The starting design is a nanobody that sits against a mostly helical patch of a SpoIIAA-like protein from Mariprofundus.

Target: MPIQNSVDTNERIVYSTCVGKMSKEDFIEYVKEIWSHGDYYGFNELFDVTRGDWSEFNFSYLIEVAKNAAMLRTIDPESKLAWVVLEGKQRELTEFYKSVKLLTQGNRSRSLEAFYSKGDAMRWLRKK

Starting nanobody: EVQLVESGGGLVQAGGSLRLSCVASGIILSTFFTAWYRQPPGNERDWVATISRFGNDTADSVKGRFTVSRDNAKNTLYLQMNSLEPEDTATYYCWDSSYQIWGQGTLVTVSS

Folding the sequences together gives this model.
């Protein structure tokens, strides 16, 4: 499992980090393990993908990830998802994922934005 | 004015081929990713294909049969559809990520 997480219950943020090769199955499994039980309803997420290897991760994988996440009623659509990315393919995958969530799920999915630094991501997550 | 216009749809027999075009004006398609979606009669829009500067991909249901491409000089997105099946019957739309706009759609009808 290339995704590790920790939870800050005071700030209501799940911190997720990807290190190493990212497969579609691992991403879907992470979403189910962390978000399917509802314990973090209303929590925001900071997902740092900068140390992940996404070179073989296809656009079609994000369609399936989005469908699996949309089946979960335990994710608060008012919450925010911040991805910290490198320029290039990571940024494009993130913008595609954002578009898929918007176009196929609308207001039923949480907001997703991409950032080049954790600092910018945290400022956005804390913004009311 | 920013506009996407799809063309190339029509009636085709199963096993046939069509090439769809999406011509953009007022934007440059090569800036970010562009995509094809389709809406079968009575159903929601489904993703078909995406192309960007880092590659392209297609939905599993059309993989090996459909190919997305882009001609930057003509500011045009293409969808080559081969081995068409009745299940491919839909209105096909192009979508641009930079301006978050849709085209008007082009109808593809595949008869058995």
């Amino acid at each position: 499992m290339p995704i590790q997480n920790s939870v800050d219950t005071n700030e209501r943020i799940v911190y997720s980090t990807c290190v190493g090769k990212m497969s579609k199955e691992d991403f879907i499994e992470y979403v189910k393990e962390i978000w399917s039980h509802g314990d973090y309803y209303g929590f925001n997420e900071l997902f740092d993908v900068t140390r992940g290897d996404w070179s073989e991760f296809n656009f079609s994988y994000l369609i399936e990830v989005a469908k699996n996440a949309a089946m979960l009623r335990t994710i608060d659509p008012e919450s925010k998802l911040a991805w910290v990315v490198l320029e290039g393919k990571q940024r494009e995958l993130t913008e595609f994922y954002k578009s898929v969530k918007l176009l196929t799920q609308g207001n039923r999915s949480r907001s997703l934005e991409a950032f080049y630094s954790k600092g910018d991501a945290m400022r956005w997550l804390r913004k009311k | 004015e920013v506009q996407l216009v799809e063309s190339g749809g029509g009636l085709v027999q199963a096993g046939g081929s069509l090439r769809l075009s999406c011509v953009a004006s007022g934007i440059i398609l090569s800036t970010f990713f562009t995509a094809w979606y389709r809406q079968p009669p009575g159903n929601e829009r489904d993703w078909v294909a995406t192309i960007s500067r880092f590659g392209n991909d297609t939905a599993d249901s059309v993989k090996g049969r459909f190919t997305v491409s882009r001609d930057n000089a003509k500011n045009t997105l293409y969808l080559q559809m081969n081995s068409l099946e009745p299940e491919d019957t839909a209105t096909y739309y192009c979508w641009d990520s930079s301006y978050q706009i849709w085209g008007q759609g082009t109808l593809v009808t595949v008869s058995s």

Numbering runs sequentially along each chain, without an antibody scheme. Every structure and outcome here is a computed prediction, and none comes from the lab.

The binder's Phe33, Trp47 and Thr50 gather around target Phe96, while its Tyr37, Trp95 and Trp102 meet target Leu103. Its CDR2 loop adds hydrogen bonds to target Phe59, Ser60 and Glu92. Each variant makes its swaps in the running best binder, initially this one.

Problem: Binder Phe33 touches target Glu95 and Phe96, binder Phe54 touches target Gly88, Lys89 and Glu92, and binder Asn56 has no steady partner. Could F33L, F54Y and N56F boost affinity?

Solution: No, predicted binding falls. Leu33 trades target Glu95 for Phe59 and Glu92, Tyr54 keeps the old contacts, and Phe56 finds none. Binder Trp47 and Thr50 lose target Phe59, and binder Ser52 loses a hydrogen bond, which may explain the decline.

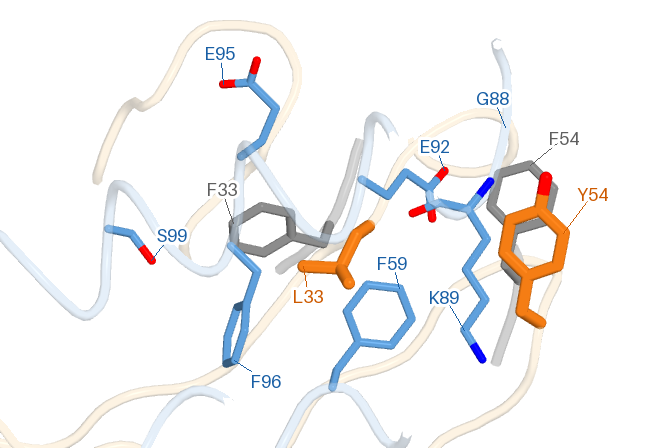
F54Y and F33L near target Phe59, Glu92 and Phe96, with old side chains gray, new ones orange and target residues blue. Dashes in these pictures mark polar contacts in a single prediction; some don't hold up in repeat predictions, and the text doesn't count them.

Problem: Binder Phe32 rests on target Glu92 and Glu95, binder Thr50 meets target Phe59 and Phe96, and binder Arg53 forms a salt bridge with target Glu87. What consequence do F32M, T50V and R53K have?

Solution: Predicted binding weakens. No reliable pose emerges, so contacts cannot say why.

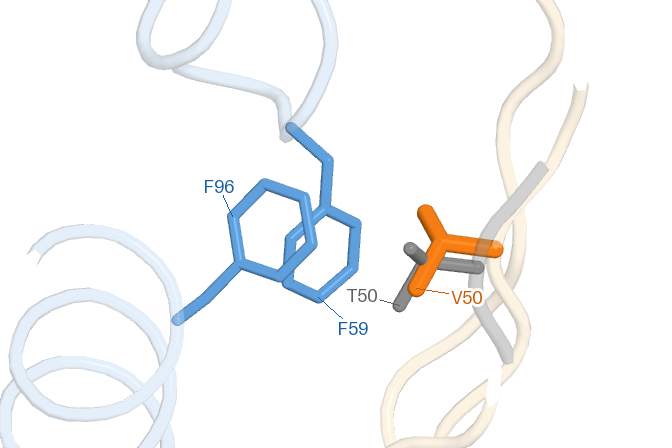
T50V beside target Phe59 and Phe96.

Problem: Binder Ser97 and Gln100, in CDR3, have no steady target contacts. Would skipping S97Y with Q100K mean missing a better binder?

Solution: Yes, it is predicted to bind better and becomes the running best. Tyr97 hydrogen-bonds to target Glu95 and lies against Glu95 and Ser99, while Lys100 finds no partner. Tyrosine's longer reach may help, though neither swap is tested alone.

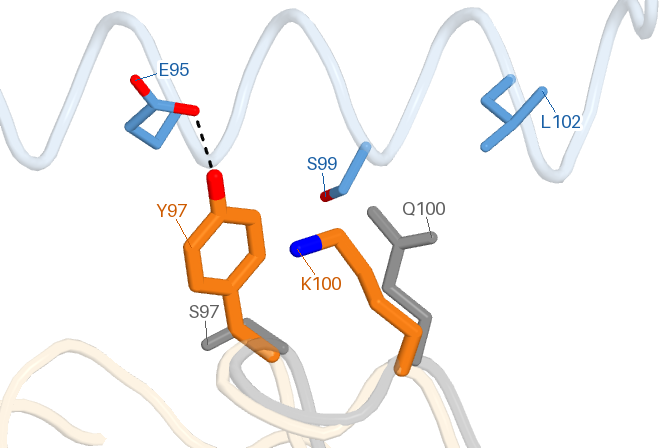
S97Y and Q100K with target Glu95, Ser99 and Leu102.

Problem: Binder Asp57 touches target Asn58 and hydrogen-bonds to Ser60 and the backbone of Phe59 and Ser60. Binder Phe33 and Tyr97 share target Glu95. F33V, D57N and Y97L: keep or toss?

Solution: Toss; predicted binding worsens sharply, with no dependable pose. Losing two rings and a charge suited to backbone NH groups could all contribute.

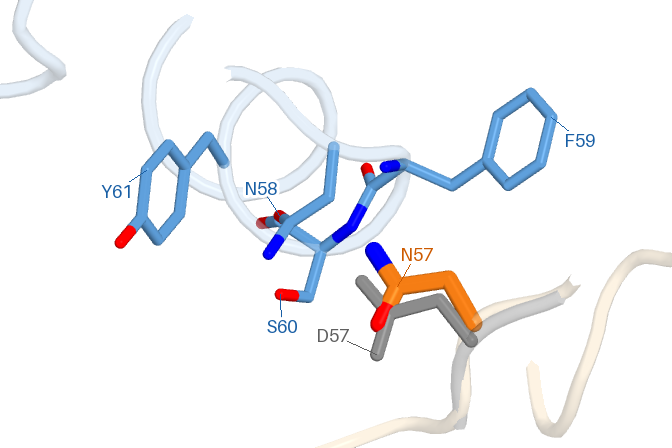
D57N, overlaid on the earlier pose, near target Asn58, Phe59 and Ser60.

Problem: Binder Phe54 covers target Gly88, Lys89 and Glu92, and binder Tyr97 bonds to target Glu95. With F54W and Y97F, would the binder hold on more firmly?

Solution: No, far less firmly in the prediction, and its placement is uncertain. Tryptophan's bulk or the missing hydroxyl may be responsible.

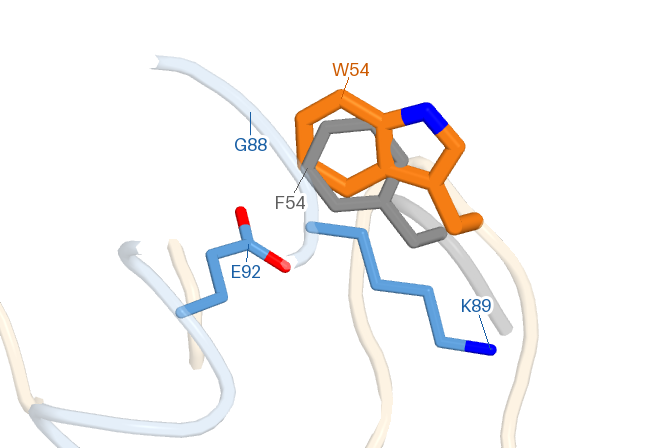
F54W beside target Gly88, Lys89 and Glu92.

Problem: Binder Phe33 and Thr50 meet target Phe96, and binder Asp57 bonds to target Ser60. Could F33T, T50F and D57Q boost affinity?

Solution: No, computed binding drops steeply, and no clear pose forms. Moving a ring from position 33 to 50 might leave a gap at one site and crowd the other.

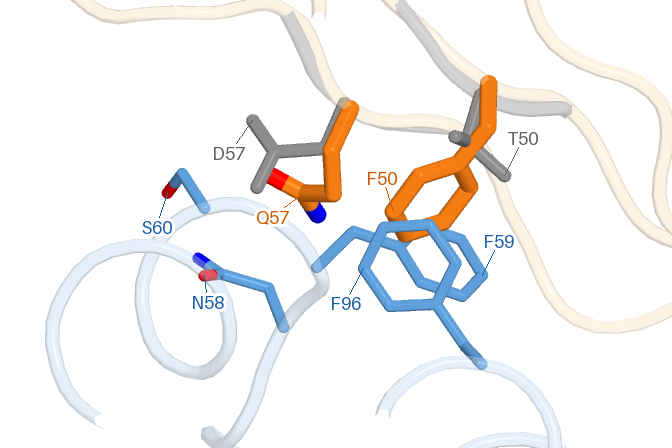
D57Q and T50F, overlaid on the earlier pose, near target Phe59, Ser60 and Phe96.

Problem: Binder Ser52 hydrogen-bonds to target Glu92, which binder Phe54 also touches, and binder Asn56 grazes target Phe59. What do S52G, F54Y and N56S do to binding?

Solution: Predicted binding strengthens, making this the running best. Gly52 and Ser56 only brush the target, but the backbones of binder Arg53 and Tyr54 now bond to target Glu92. Binder Phe33 gains target Ser99, while binder Asp57 loses its bond to target Phe59. Glycine may let the loop settle around the glutamate, but the swaps cannot be credited separately.

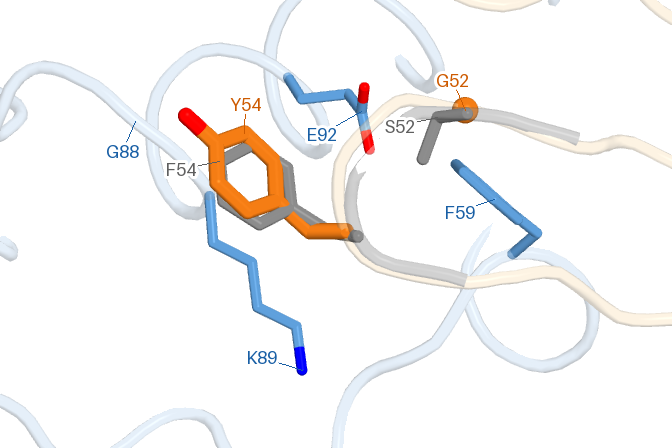
F54Y and S52G with target Phe59, Gly88, Lys89 and Glu92.

Problem: Binder Phe33, Tyr54 and Asp57 engage target Phe96, Glu92 and Ser60, respectively. Would passing over F33M, Y54M and D57F mean missing a better binder?

Solution: No, expected binding declines greatly. The pose is unresolved, but phenylalanine cannot supply aspartate's side-chain hydrogen bonds, one plausible cost.

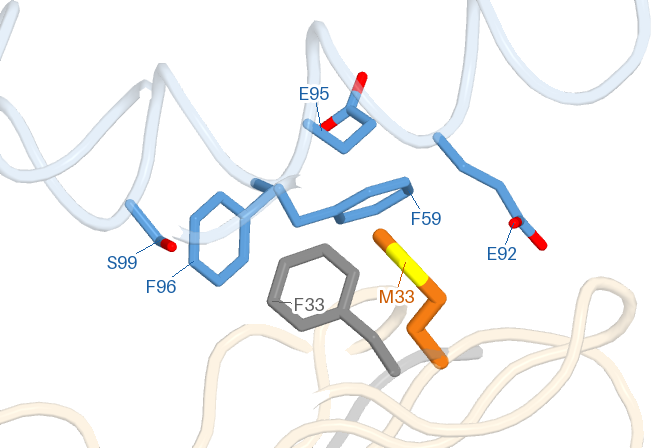
F33M near target Glu95, Phe96 and Ser99.

Problem: Binder Arg53 bonds through its backbone to target Glu92, and binder Tyr97 lies against target Glu95 and Ser99. R53G with Y97K: keep or toss?

Solution: Toss; modelled binding worsens. Gly53 retains the backbone bond, while Lys97 forms a salt bridge with target Glu95 but loses Ser99. The charge pair perhaps fails to offset reduced packing or a floppier CDR2.

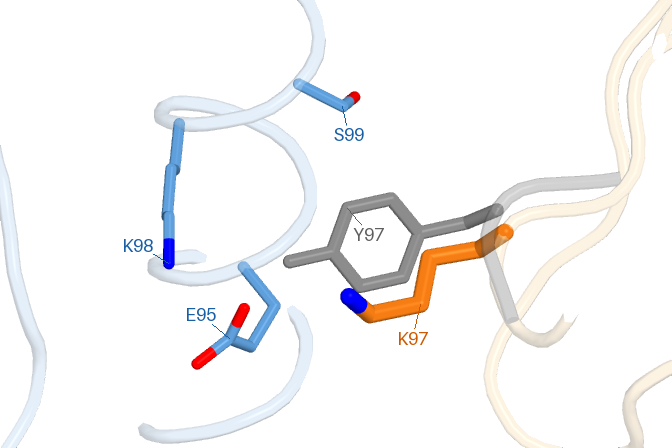
Y97K beside target Glu95, Lys98 and Ser99.

Problem: Starting from those same contacts, would R53T and Y97S give a firmer hold?

Solution: No, the predicted hold is about the same. Thr53 keeps the backbone bond, which needs no particular side chain, and Ser97 has no steady contact. Binder Tyr97 therefore seems dispensable here, unless threonine compensates.

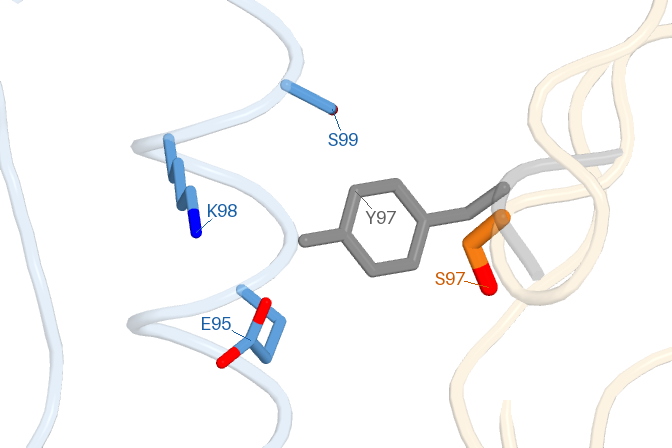
Y97S beside target Glu95, Lys98 and Ser99.

Problem: Binder Phe32 rests on target Glu92 and Glu95, and binder Asp57 bonds to target Ser60. Could F32V and D57I boost affinity?

Solution: No, predicted binding falls sharply, without a trustworthy pose. Valine probably lacks the ring's reach, and isoleucine's side chain cannot hydrogen-bond.

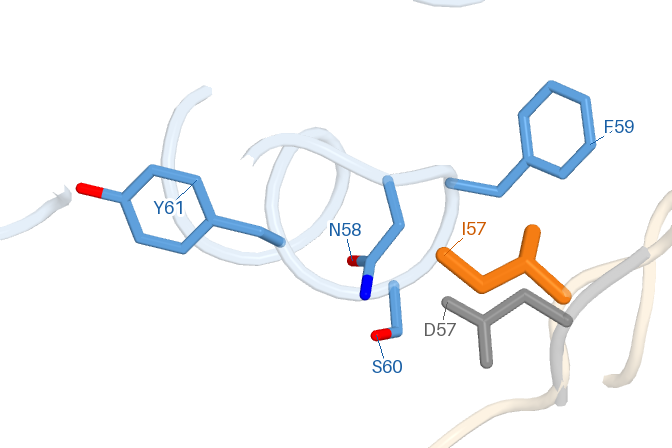
D57I, overlaid on the earlier pose, near target Asn58, Phe59 and Ser60.

Problem: Binder Tyr54 covers target Gly88, Lys89 and Glu92, and binder Thr58 grazes target Ser60. What consequence do Y54R and T58S have?

Solution: Computed binding becomes much weaker. Ser58 still grazes its partner, but Arg54 loses target Gly88 and the backbone bond to Glu92. Those losses, and a positive charge beside target Lys89, are plausible causes.

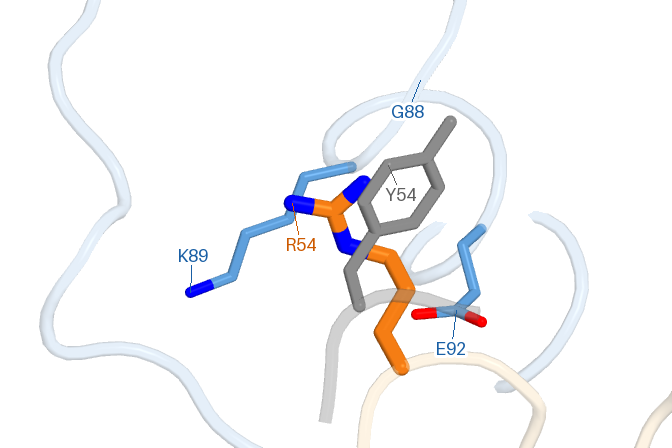
Y54R with target Gly88, Lys89 and Glu92.

Problem: Binder Phe33 touches target Glu95, Phe96 and Ser99, while binder Gly52 and Arg53 sit by target Glu92. Would omitting F33E, G52V and R53E mean missing a better binder?

Solution: No, predicted binding is far poorer, with no settled pose. The new glutamates may repel the target's own, and valine may crowd the loop.

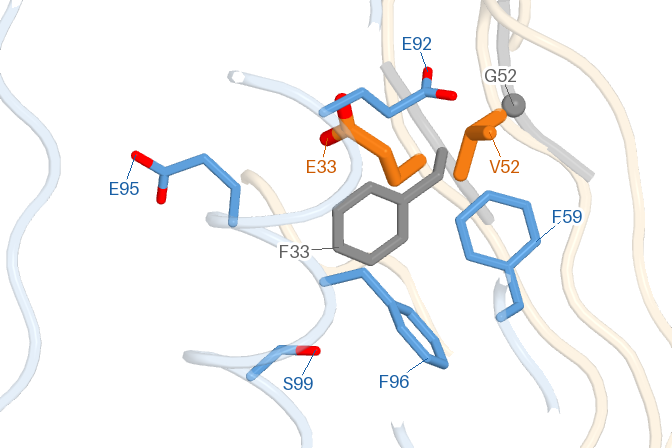
F33E and G52V, overlaid on the earlier pose, near target Glu92, Glu95 and Phe96.

Problem: Binder Phe33 and Tyr97 both lean on target Glu95 and Ser99. F33K with Y97D: keep or toss?

Solution: Toss; expected binding worsens greatly, and placement is unclear. Lysine may bury a charge against target Phe96, while aspartate may repel target Glu95.

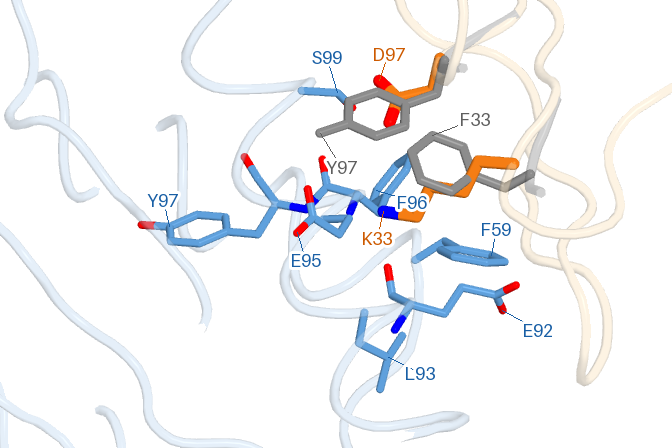
F33K and Y97D, overlaid on the earlier pose, near target Glu95, Phe96 and Ser99.

Problem: If the same two residues underwent F33W and Y97N instead, would the binder hold on more firmly?

Solution: No, about as firmly as before, by prediction. Trp33 preserves phenylalanine's contacts, suggesting that another aromatic ring fits. Asn97 gives up target Glu95 but hydrogen-bonds to target Ser99, as binder Trp95 now does too. Binder Asp60 comes near the like charge of target Glu64.

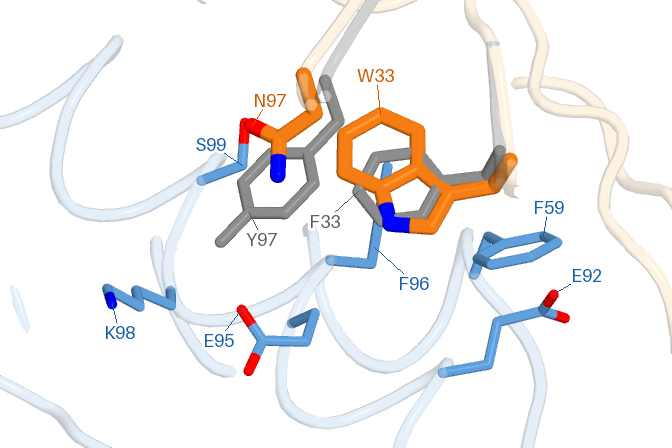
F33W and Y97N with target Glu95, Phe96 and Ser99.

Problem: Binder Tyr54 lies against target Lys89, while binder Ser56 and Thr58 skim target Phe59 and Ser60, respectively. Could Y54R, S56N and T58M boost affinity?

Solution: No, modelled binding drops steeply. There is no reliable pose to inspect, but arginine at 54 again accompanies a large loss, making it a suspect.

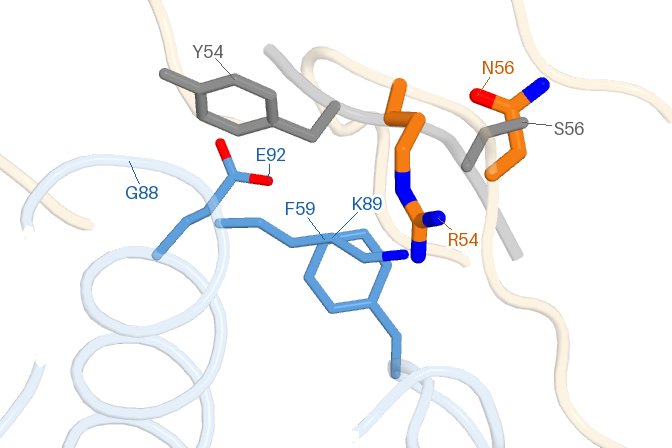
Y54R and S56N, overlaid on the earlier pose, near target Phe59, Lys89 and Glu92.

Problem: Binder Arg53 bonds to target Glu92, and binder Trp95, in CDR3, presses on target Leu103. What do R53K and W95L do to binding?

Solution: Predicted binding becomes much weaker. Lys53 keeps the backbone bond, but Leu95 hardly reaches target Leu103, which binder Tyr37 also loses. Binder Phe32 and Phe33 lose target Glu95 and Ser99, respectively, although binder Phe33 and Tyr97 gain target Glu92 and Phe96. Tryptophan's broad ring may brace the surrounding interface.

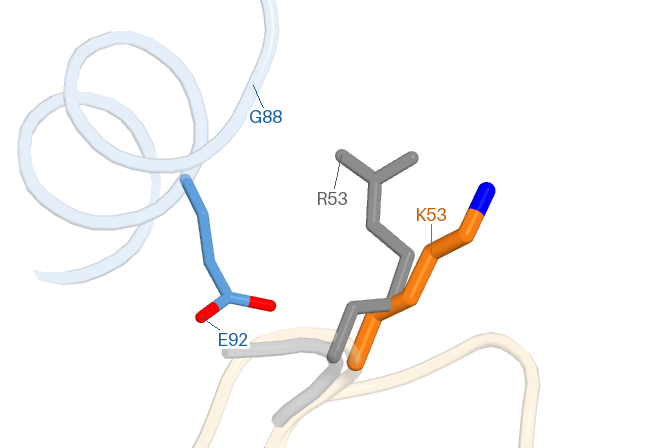
R53K near target Gly88 and Glu92.

Problem: Binder Phe32 rests on target Glu92 and Glu95, and binder Gly52 brushes target Phe59 and Glu92. Would leaving out F32K with G52W mean missing a better binder?

Solution: No, computed binding declines sharply, leaving the pose undetermined. Tryptophan may not fit glycine's space, whatever attraction lysine offers the glutamates.

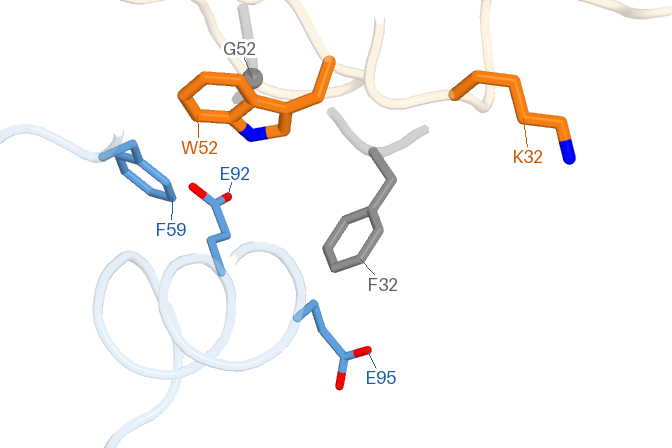
G52W and F32K with target Phe59, Glu92 and Glu95.

Problem: Binder Arg53 and Tyr54 bond to target Glu92, and binder Asp57 to target Ser60. R53N, Y54K and D57Y: keep or toss?

Solution: Toss; predicted binding is far worse, with no convincing pose. A positive charge near target Lys89 and a bulky replacement for aspartate could both hurt.

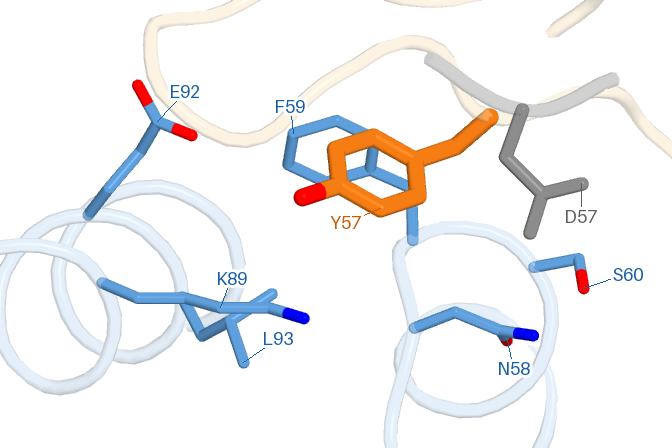
D57Y, overlaid on the earlier pose, near target Asn58, Phe59 and Ser60.

The overall best carries S52G, F54Y, N56S, S97Y and Q100K. Its interface is confidently modelled, and it is predicted to bind far better than the start.

Final nanobody: EVQLVESGGGLVQAGGSLRLSCVASGIILSTFFTAWYRQPPGNERDWVATIGRYGSDTADSVKGRFTVSRDNAKNTLYLQMNSLEPEDTATYYCWDYSYKIWGQGTLVTVSS

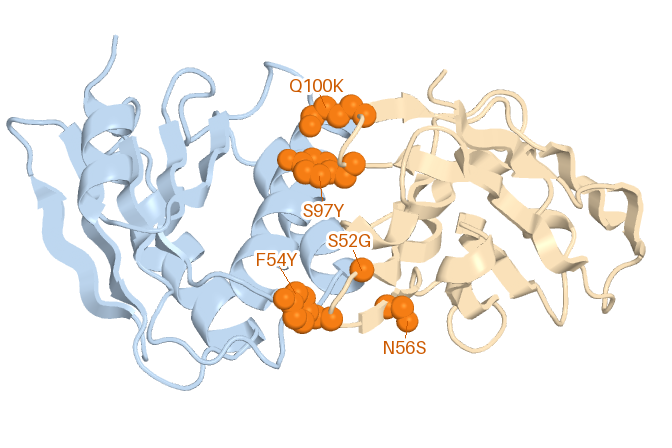
The final complex, with the target pale blue, the binder pale orange and side chains that differ from the start as orange spheres.

Because swaps always come in groups, the lessons for single positions are inferences. The predictions favor a broad aromatic face: binder Phe32 and a ring at 33, phenylalanine or possibly tryptophan, along the target helix from Glu92 to Ser99, and binder Trp95 with Tyr37 and Trp102 on target Leu103. Binder Trp47 and Thr50 cover target Phe59 and Phe96.

In CDR2 they favor tiny Gly52 together with Tyr54, with the loop's backbone bonding to target Glu92, and a short, acidic Asp57 bonding to target Ser60. Binder positions 53 and 97 look more forgiving: tyrosine at 97 adds contacts, but variants with serine or asparagine there stay level.

The predictions argue against charged or non-aromatic residues at binder positions 32 and 33, bulk at 52, positive charge at 54 and a smaller side chain at 95. Every variant that replaces binder Asp57 is predicted to bind far worse.